The target was a response regulator domain-containing protein from Methanobacteriaceae.

Target sequence: MKNTILIVEDESITALDLKFTLEELGYDVVGIADNGKDAINLAAELSPDLTIMDIHLKGEMTGIDASKRLSELNLPCIFLTAYSDDNTFNEVLESSSYGFITKPFNKRTIGLNVDFAIKRSKVDAEKLNMAQGFVKGK

Starting binder: MTKEEKLKIAKEAKKYIKEYYKENNLEDEEILDELDELDPEEMEVYAVEFDGYTYYGVEGIIFRLP

The predicted pose of the binder on its target:
């Protein structure tokens, strides 16, 4: 049974590239949203195993804002970003997401990040009291 | 961070991820092979102070290392 992914990206070429990469890796892309409001509505409707969210969406709702709403629904998220600097890292930490993927992306990076995020999110869901959106170190 | 420090963190991150998979009965040969193929010298490593802790990001995966 394939894990399900929701893509949230307002650049259609990027969204399609990500979709094809995920499908090649064996995931089921159940939807593509281009704004935060639609992302929340689709995620609530579809309950994807993971949402891949562009940090910098057009409009009033940022990817960070959208991810916080998804977290309230226990819907796991990782980000897609053009930059991996300290400011981006802090935003990811504040959002309780499972990490991020930098653009341009490749199949290996997508595969590792998505698999680890989904598996961590399922472990966290089983342990509910330990789920805060970041890696629980040992 | 120096290049040497980043290399050490990258190697520890790979070990941590493998141990996480093993401890949670999540091992997947294909994923672990992909992880092994990552060259620690080419991996992106970040460290940031947040809420009193040092967090590491390695290839976008965020964790605290021991």
């Amino acid at each position: 049974m394939k894990n399900t992914i929701l893509i949230v990206e307002d650049e259609s070429i990027t969204a399609l590239d990500l979709k094809f990469t995920l499908e090649e890796l064996g995931y089921d892309v159940v939807g593509i949203a281009d704004n935060g409001k639609d992302a929340i509505n689709l995620a609530a409707e579809l309950s994807p195993d993971l949402t891949i969210m562009d940090i910098h969406l057009k409009g009033e709702m940022t990817g960070i804002d959208a991810s916080k709403r998804l977290s309230e629904l226990n819907l796991p998220c990782i980000f897609l970003t053009a930059y991996s600097d300290d400011n981006t890292f802090n935003e990811v930490l504040e959002s309780s997401s499972y990490g991020f993927i930098t653009k341009p992306f490749n199949k290996r990076t997508i595969g590792l990040n998505v698999d680890f995020a989904i598996k961590r999110s399922k472990v966290d869901a089983e342990k509910l009291n330990m789920a805060q959106g970041f890696v629980k170190g040992k | 961070m120096t290049k040497e420090e980043k290399l050490k963190i990258a190697k520890e991150a790979k070990k941590y991820i493998k141990e996480y998979y093993k401890e949670n009965n999540l091992e997947d040969e294909e994923i672990l092979d992909e992880l092994d193929e990552l060259d620690p010298e080419e991996m992106e490593v970040y460290a940031v102070e947040f809420d009193g802790y040092t967090y590491y990001g390695v290839e976008g995966i965020i964790f605290r290392l021991p």

All structures and outcomes here were computed, not measured.

The first design carried Phe50Lys, in the binder's first strand, where the phenylalanine had rested against the target's Leu93 and Glu94. Our model estimated that the change boosted binding, and this became the current lead. Lys50 only grazed those residues, though its positive charge may have suited Glu94. Elsewhere, the binder's Asp28 no longer sat close to the target's like-charged Asp115.

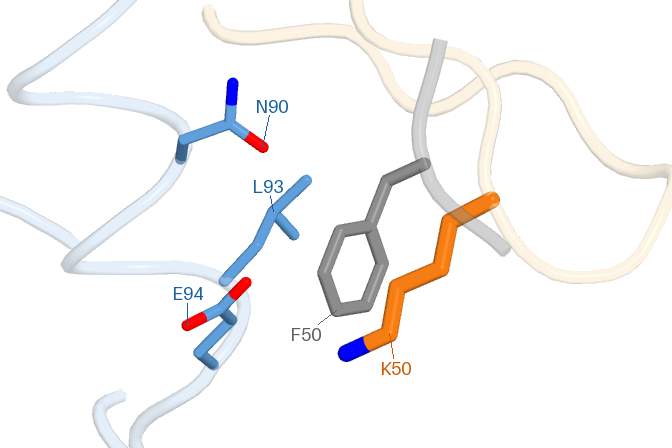
Phe50Lys, with the old side chain gray, the new one orange, and target residues Asn90, Leu93 and Glu94 blue. Here and below, any dashes link polar atoms that lie close in one sampled model; the text counts only contacts that most of the models share.

Glu37Val replaced a second-helix glutamate that lay against the target's Arg108. Predicted binding held about steady, and the change was not kept. Valine still reached Arg108, suggesting that this contact did not require an acid.

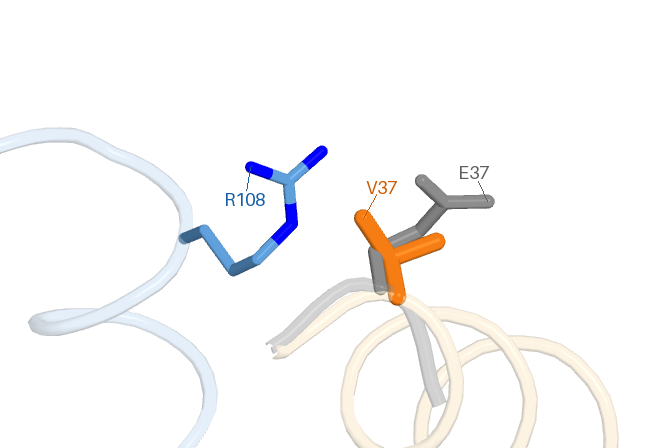
Glu37Val beside the target's Arg108.

Asn24Asp and Tyr56Leu came together. Asn24, in the first helix, had touched the target's Val123, while Tyr56, in the second strand, skimmed its Phe89. The variant was predicted to bind far less strongly than the current lead. Asp24 traded Val123 for a salt bridge to the target's Lys127, and the binder's Ile17 and Leu38 lost hydrophobic contacts. Leu56 remained peripheral but may have supported the fold less well; either change could have been responsible.

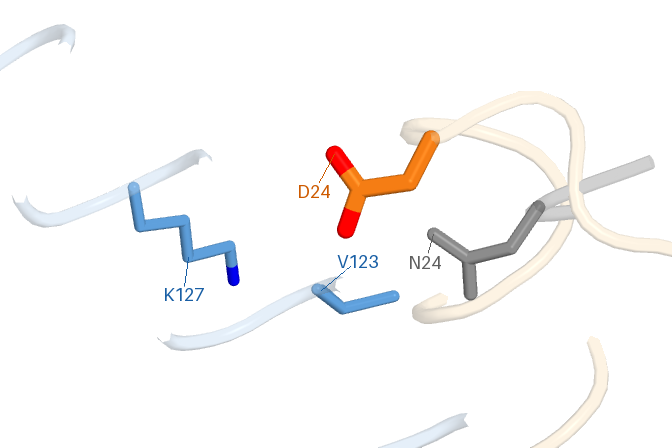
Asn24Asp with the target's Val123 and Lys127.

Glu27Ser altered a loop residue with no lasting target contact. The model estimated that it diminished binding. The serine's backbone hydrogen-bonded to the target's Lys119. The binder's Asp28 also paired with that lysine but approached the target's Asp115, and this repulsion, with lost second-helix packing, may have outweighed the gains.

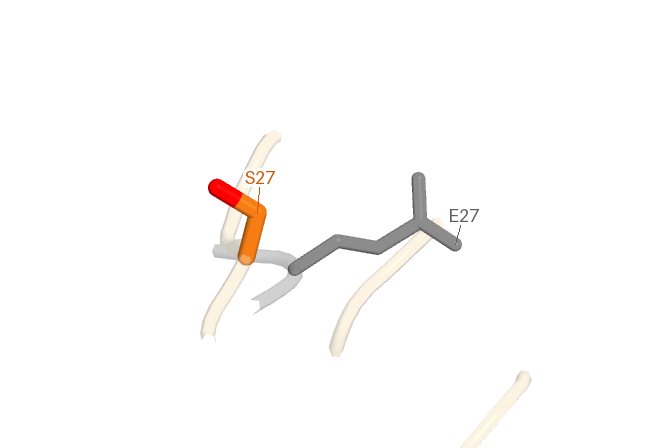
Glu27Ser in the binder's loop.

Ile62Tyr changed a third-strand residue that nestled against the target's Phe89, Val92 and Gly99, its backbone hydrogen-bonded to Arg120. For this design, computed binding was lower. Tyrosine touched the target's Phe89 and Leu93 but gave up the other contacts, probably because the ring fitted poorly where the branched side chain had sat.

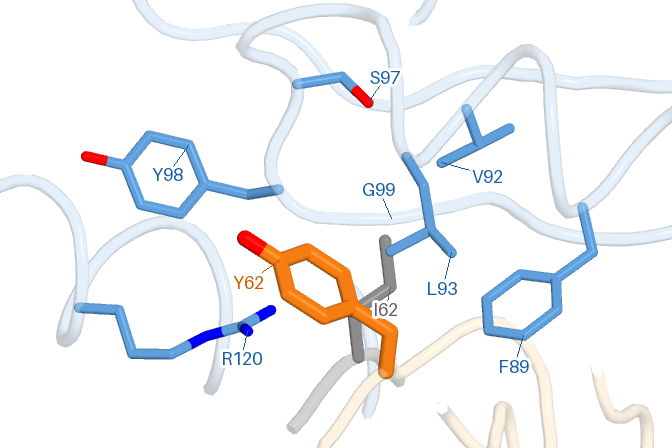
Ile62Tyr among the target's Phe89, Val92, Leu93, Gly99 and Arg120.

Ile17Ala shortened a first-helix side chain that leaned on the target's Phe116. The variant was expected to bind about as strongly, so the current lead stood. Alanine still met Phe116, and contacts elsewhere were both gained and lost, so bulk here seemed dispensable.

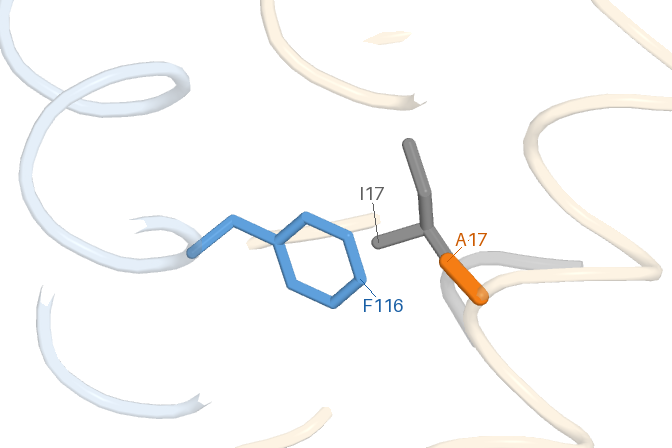
Ile17Ala beside the target's Phe116.

Glu37Asn returned to the glutamate lying against the target's Arg108. Our model estimated that it weakened binding. Unlike valine, asparagine made no stable contact, and the binder's Glu34 and Leu38 came away from the target's Leu112. Packing thus appeared to matter more than polarity here.

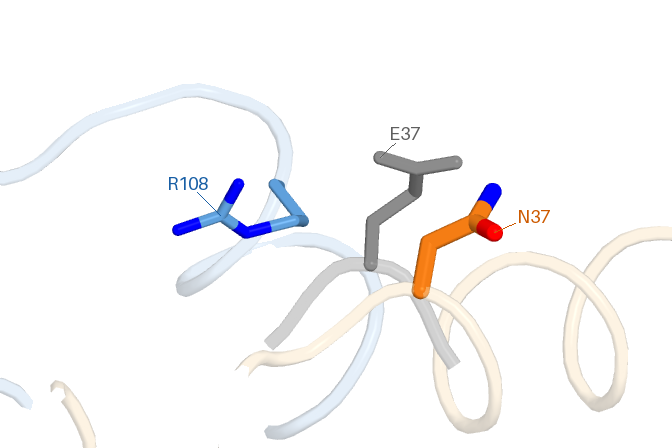
Glu37Asn with the target's Arg108.

Lys50Asn replaced the lysine that grazed the target's Leu93 and Glu94. Predicted binding was lower. Asparagine brushed the same residues and the target's Asn90, so the contacts offered little explanation, though losing the positive charge near Glu94 may have mattered.

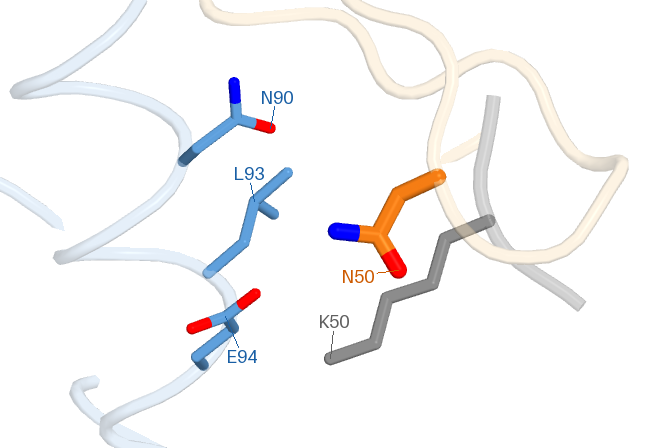
Lys50Asn near the target's Asn90, Leu93 and Glu94.

Glu37Trp and Tyr56Trp were paired, at positions that respectively touched the target's Arg108 and skimmed its Phe89. The variant was predicted to bind less strongly. Both tryptophans kept those contacts, but the target's Leu112 exchanged the binder's Glu34 and Leu38 for Ile31 and Leu35. Added bulk at either site may have shifted the second helix.

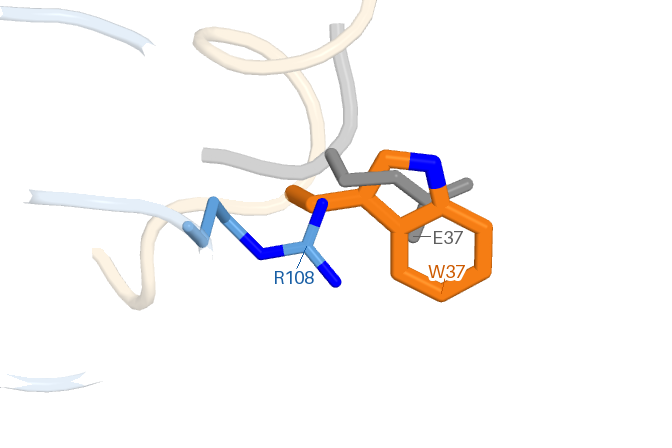
Glu37Trp beside the target's Arg108.

Tyr21Arg was combined with Lys50Asn. The first-helix tyrosine had hydrogen-bonded to the target's Asp115 and rested on its Phe116, while Lys50 lay near its Leu93 and Glu94. The model estimated a large loss of binding. Arg21 kept Phe116 and formed a salt bridge with Asp115, but sat close to the target's positive Lys119; Asn50 settled against Leu93. Since Lys50Asn alone had cost less, the arginine probably added to the damage.

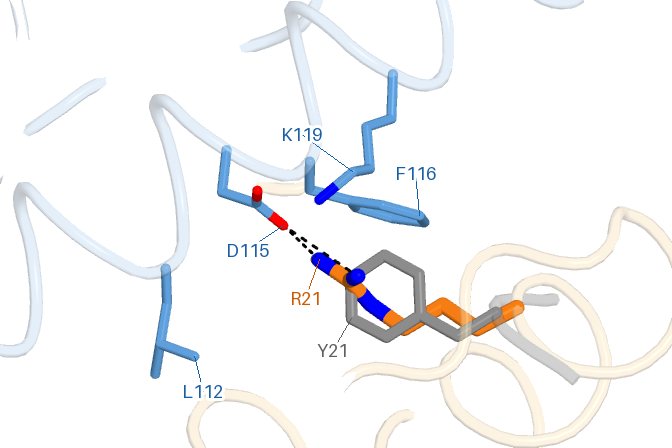
Tyr21Arg among the target's Leu112, Asp115, Phe116 and Lys119.

The next design joined Tyr46Arg with Phe63Asn. Tyr46, in the first strand, had hydrogen-bonded to the target's Ser84 and lain against its Phe89 and Phe100; Phe63, in the third, had no consistent partner. For the pair, modelled binding was lower. Arg46 formed a salt bridge with the target's Asp86, and Asn63 a hydrogen bond with its Ser97. These apparently did not offset the losses, which included backbone hydrogen bonds from the binder's Glu59 and Ile62.

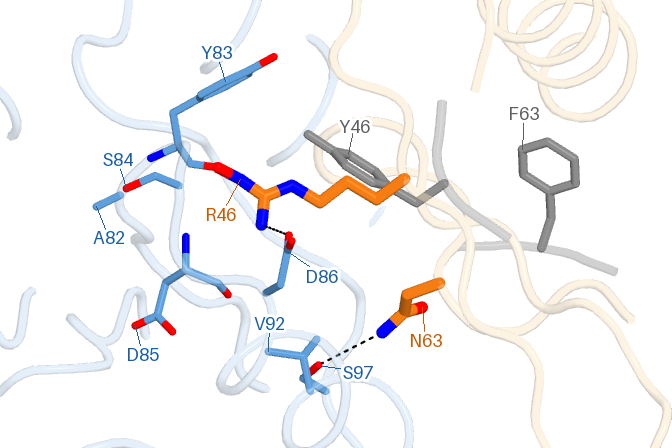
Tyr46Arg and Phe63Asn with target residues including Tyr83, Ser84, Asp85, Asp86 and Ser97.

Ile31Val and Ile62Val trimmed side chains that touched, respectively, the target's Asp115 and its Phe89, Val92 and Gly99. The variant was expected to bind less strongly. Val31 kept its contact from the second helix, but Val62 no longer reached Val92, and the binder's Asp28 again neared Asp115. Taken with the tyrosine result, this hinted that position 62 suited isoleucine's size, although Ile62Val was not tested alone.

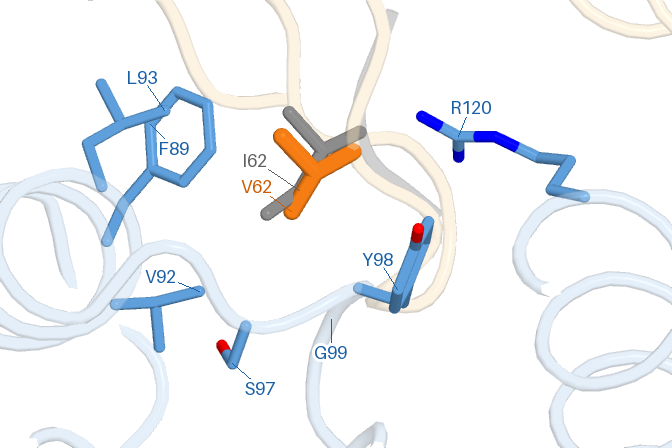
Ile62Val among the target's Phe89, Val92, Gly99 and Arg120.

Asp28Asn accompanied Val48Gly. The loop aspartate had only brushed the target's Lys119, while the first-strand valine rested on its Phe89 and Leu93. Our model estimated that the pair boosted binding, and both joined Lys50 in the current lead. Asn28 hydrogen-bonded to the target's Asp115, plausibly turning a recurring repulsion into an attraction. Gly48 made little contact, but the neighboring Ala47 gained a backbone hydrogen bond to the target's Asp86, so either change could have helped.

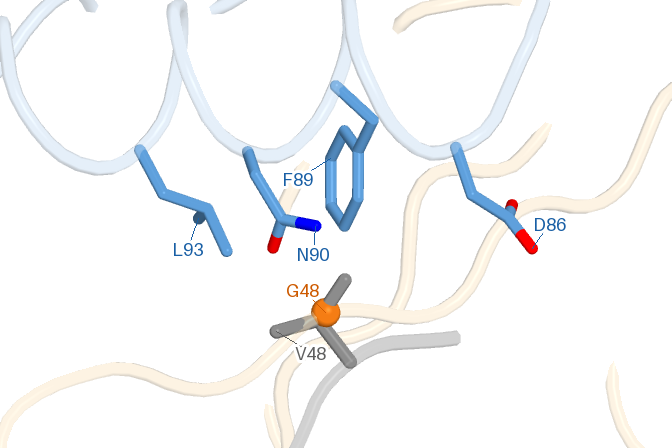
Val48Gly with the target's Asp86, Phe89, Asn90 and Leu93.

Leu35Phe came with Tyr46Asn. Leu35, in the second helix, had scarcely reached the target's Leu112, whereas Tyr46 contacted its Ser84, Asp85, Phe89 and Phe100. Predicted binding was higher, making this the current lead. Phe35 pressed against Leu112, while Asn46 kept Phe89 and a hydrogen bond to Ser84's backbone, adding another to the target's Asp86. The binder's Tyr16, Glu27 and Glu44 also gained hydrogen bonds. Fuller packing and better polar pairing may both have contributed.

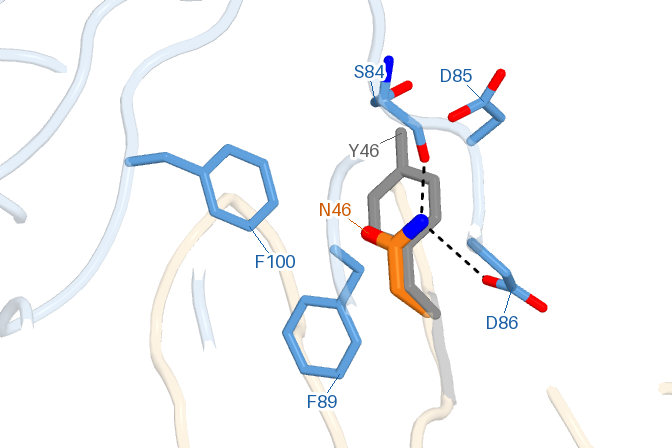
Tyr46Asn among the target's Ser84, Asp85, Asp86, Phe89 and Phe100.

Glu34Asp and Asn46Tyr replaced a second-helix glutamate lying on the target's Arg108 and the asparagine bonded to its Ser84 and Asp86. The variant was predicted to bind less strongly. Asp34 still touched Arg108, while Tyr46 regained its packing without hydrogen bonds, and the binder's Glu44 lost Ser84. This suggested that polar contacts mattered here, though Glu34Asp may have shared the cost.

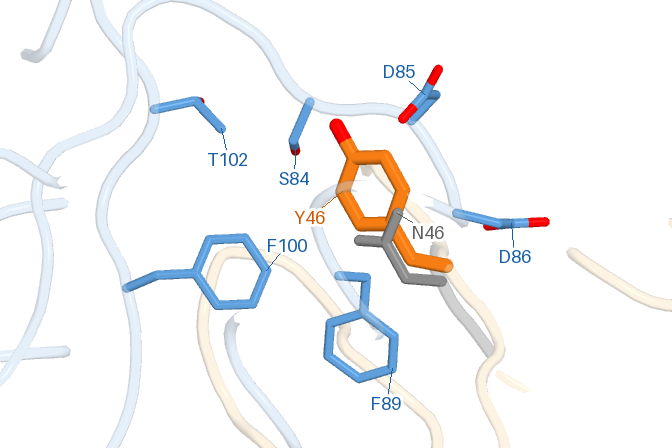
Asn46Tyr with the target's Ser84, Asp85, Asp86, Phe89 and Phe100.

Glu49Phe, in the first strand, and Glu59Ser, in a loop, changed residues whose backbones hydrogen-bonded to the target's Asn90 and Asn113, respectively. The model estimated that they diminished binding. Both bonds survived, leaving the loss unexplained by the contacts.

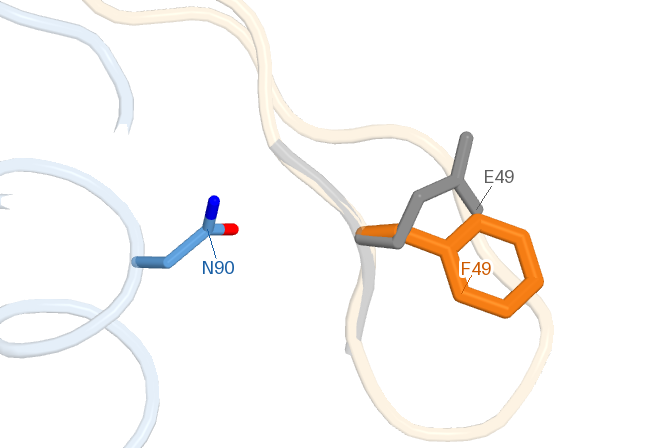
Glu49Phe beside the target's Asn90.

The best design overall carried Asp28Asn, Leu35Phe, Tyr46Asn, Val48Gly and Phe50Lys. It was predicted to bind far better than the starting binder, with a confidently modelled interface.

Final sequence: MTKEEKLKIAKEAKKYIKEYYKENNLENEEILDEFDELDPEEMEVNAGEKDGYTYYGVEGIIFRLP

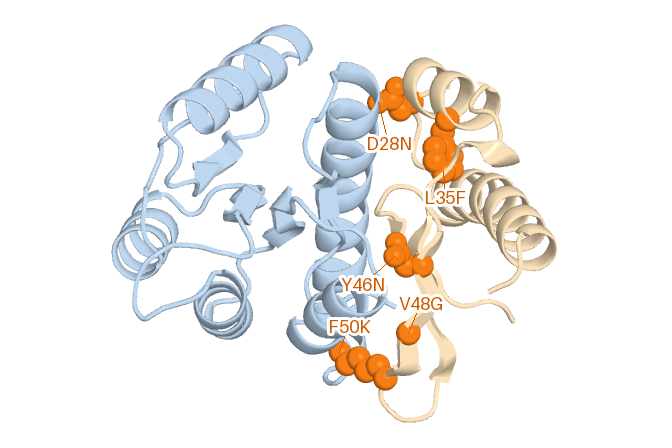
The final complex, with the target pale blue, the binder pale orange and the changed side chains as orange spheres.

The predictions favored a binder that covered two hydrophobic areas of the target. Around Leu112 and Phe116, it supplied aromatics at positions 16, 20, 21 and 35, along with Ile61, while position 17 tolerated alanine. Around the target's Phe89 and Leu93, it supplied Tyr55 and a branched Ile62. Backbone hydrogen bonds, including that from its Gly60 to the target's Phe100, accompanied this packing.

Near the target's acids, the predictions favored neutral asparagines at binder positions 28 and 46, facing Asp115 and Asp86, and lysine at 50, near Glu94. Of the retained changes, only the lysine was tested alone; Asn28 arrived with Gly48, and Asn46 with Phe35. The predictions argued against an acid near the target's Asp115, arginine at binder position 21, asparagine at 37, resizing Ile62, and new salt bridges gained at the expense of existing packing.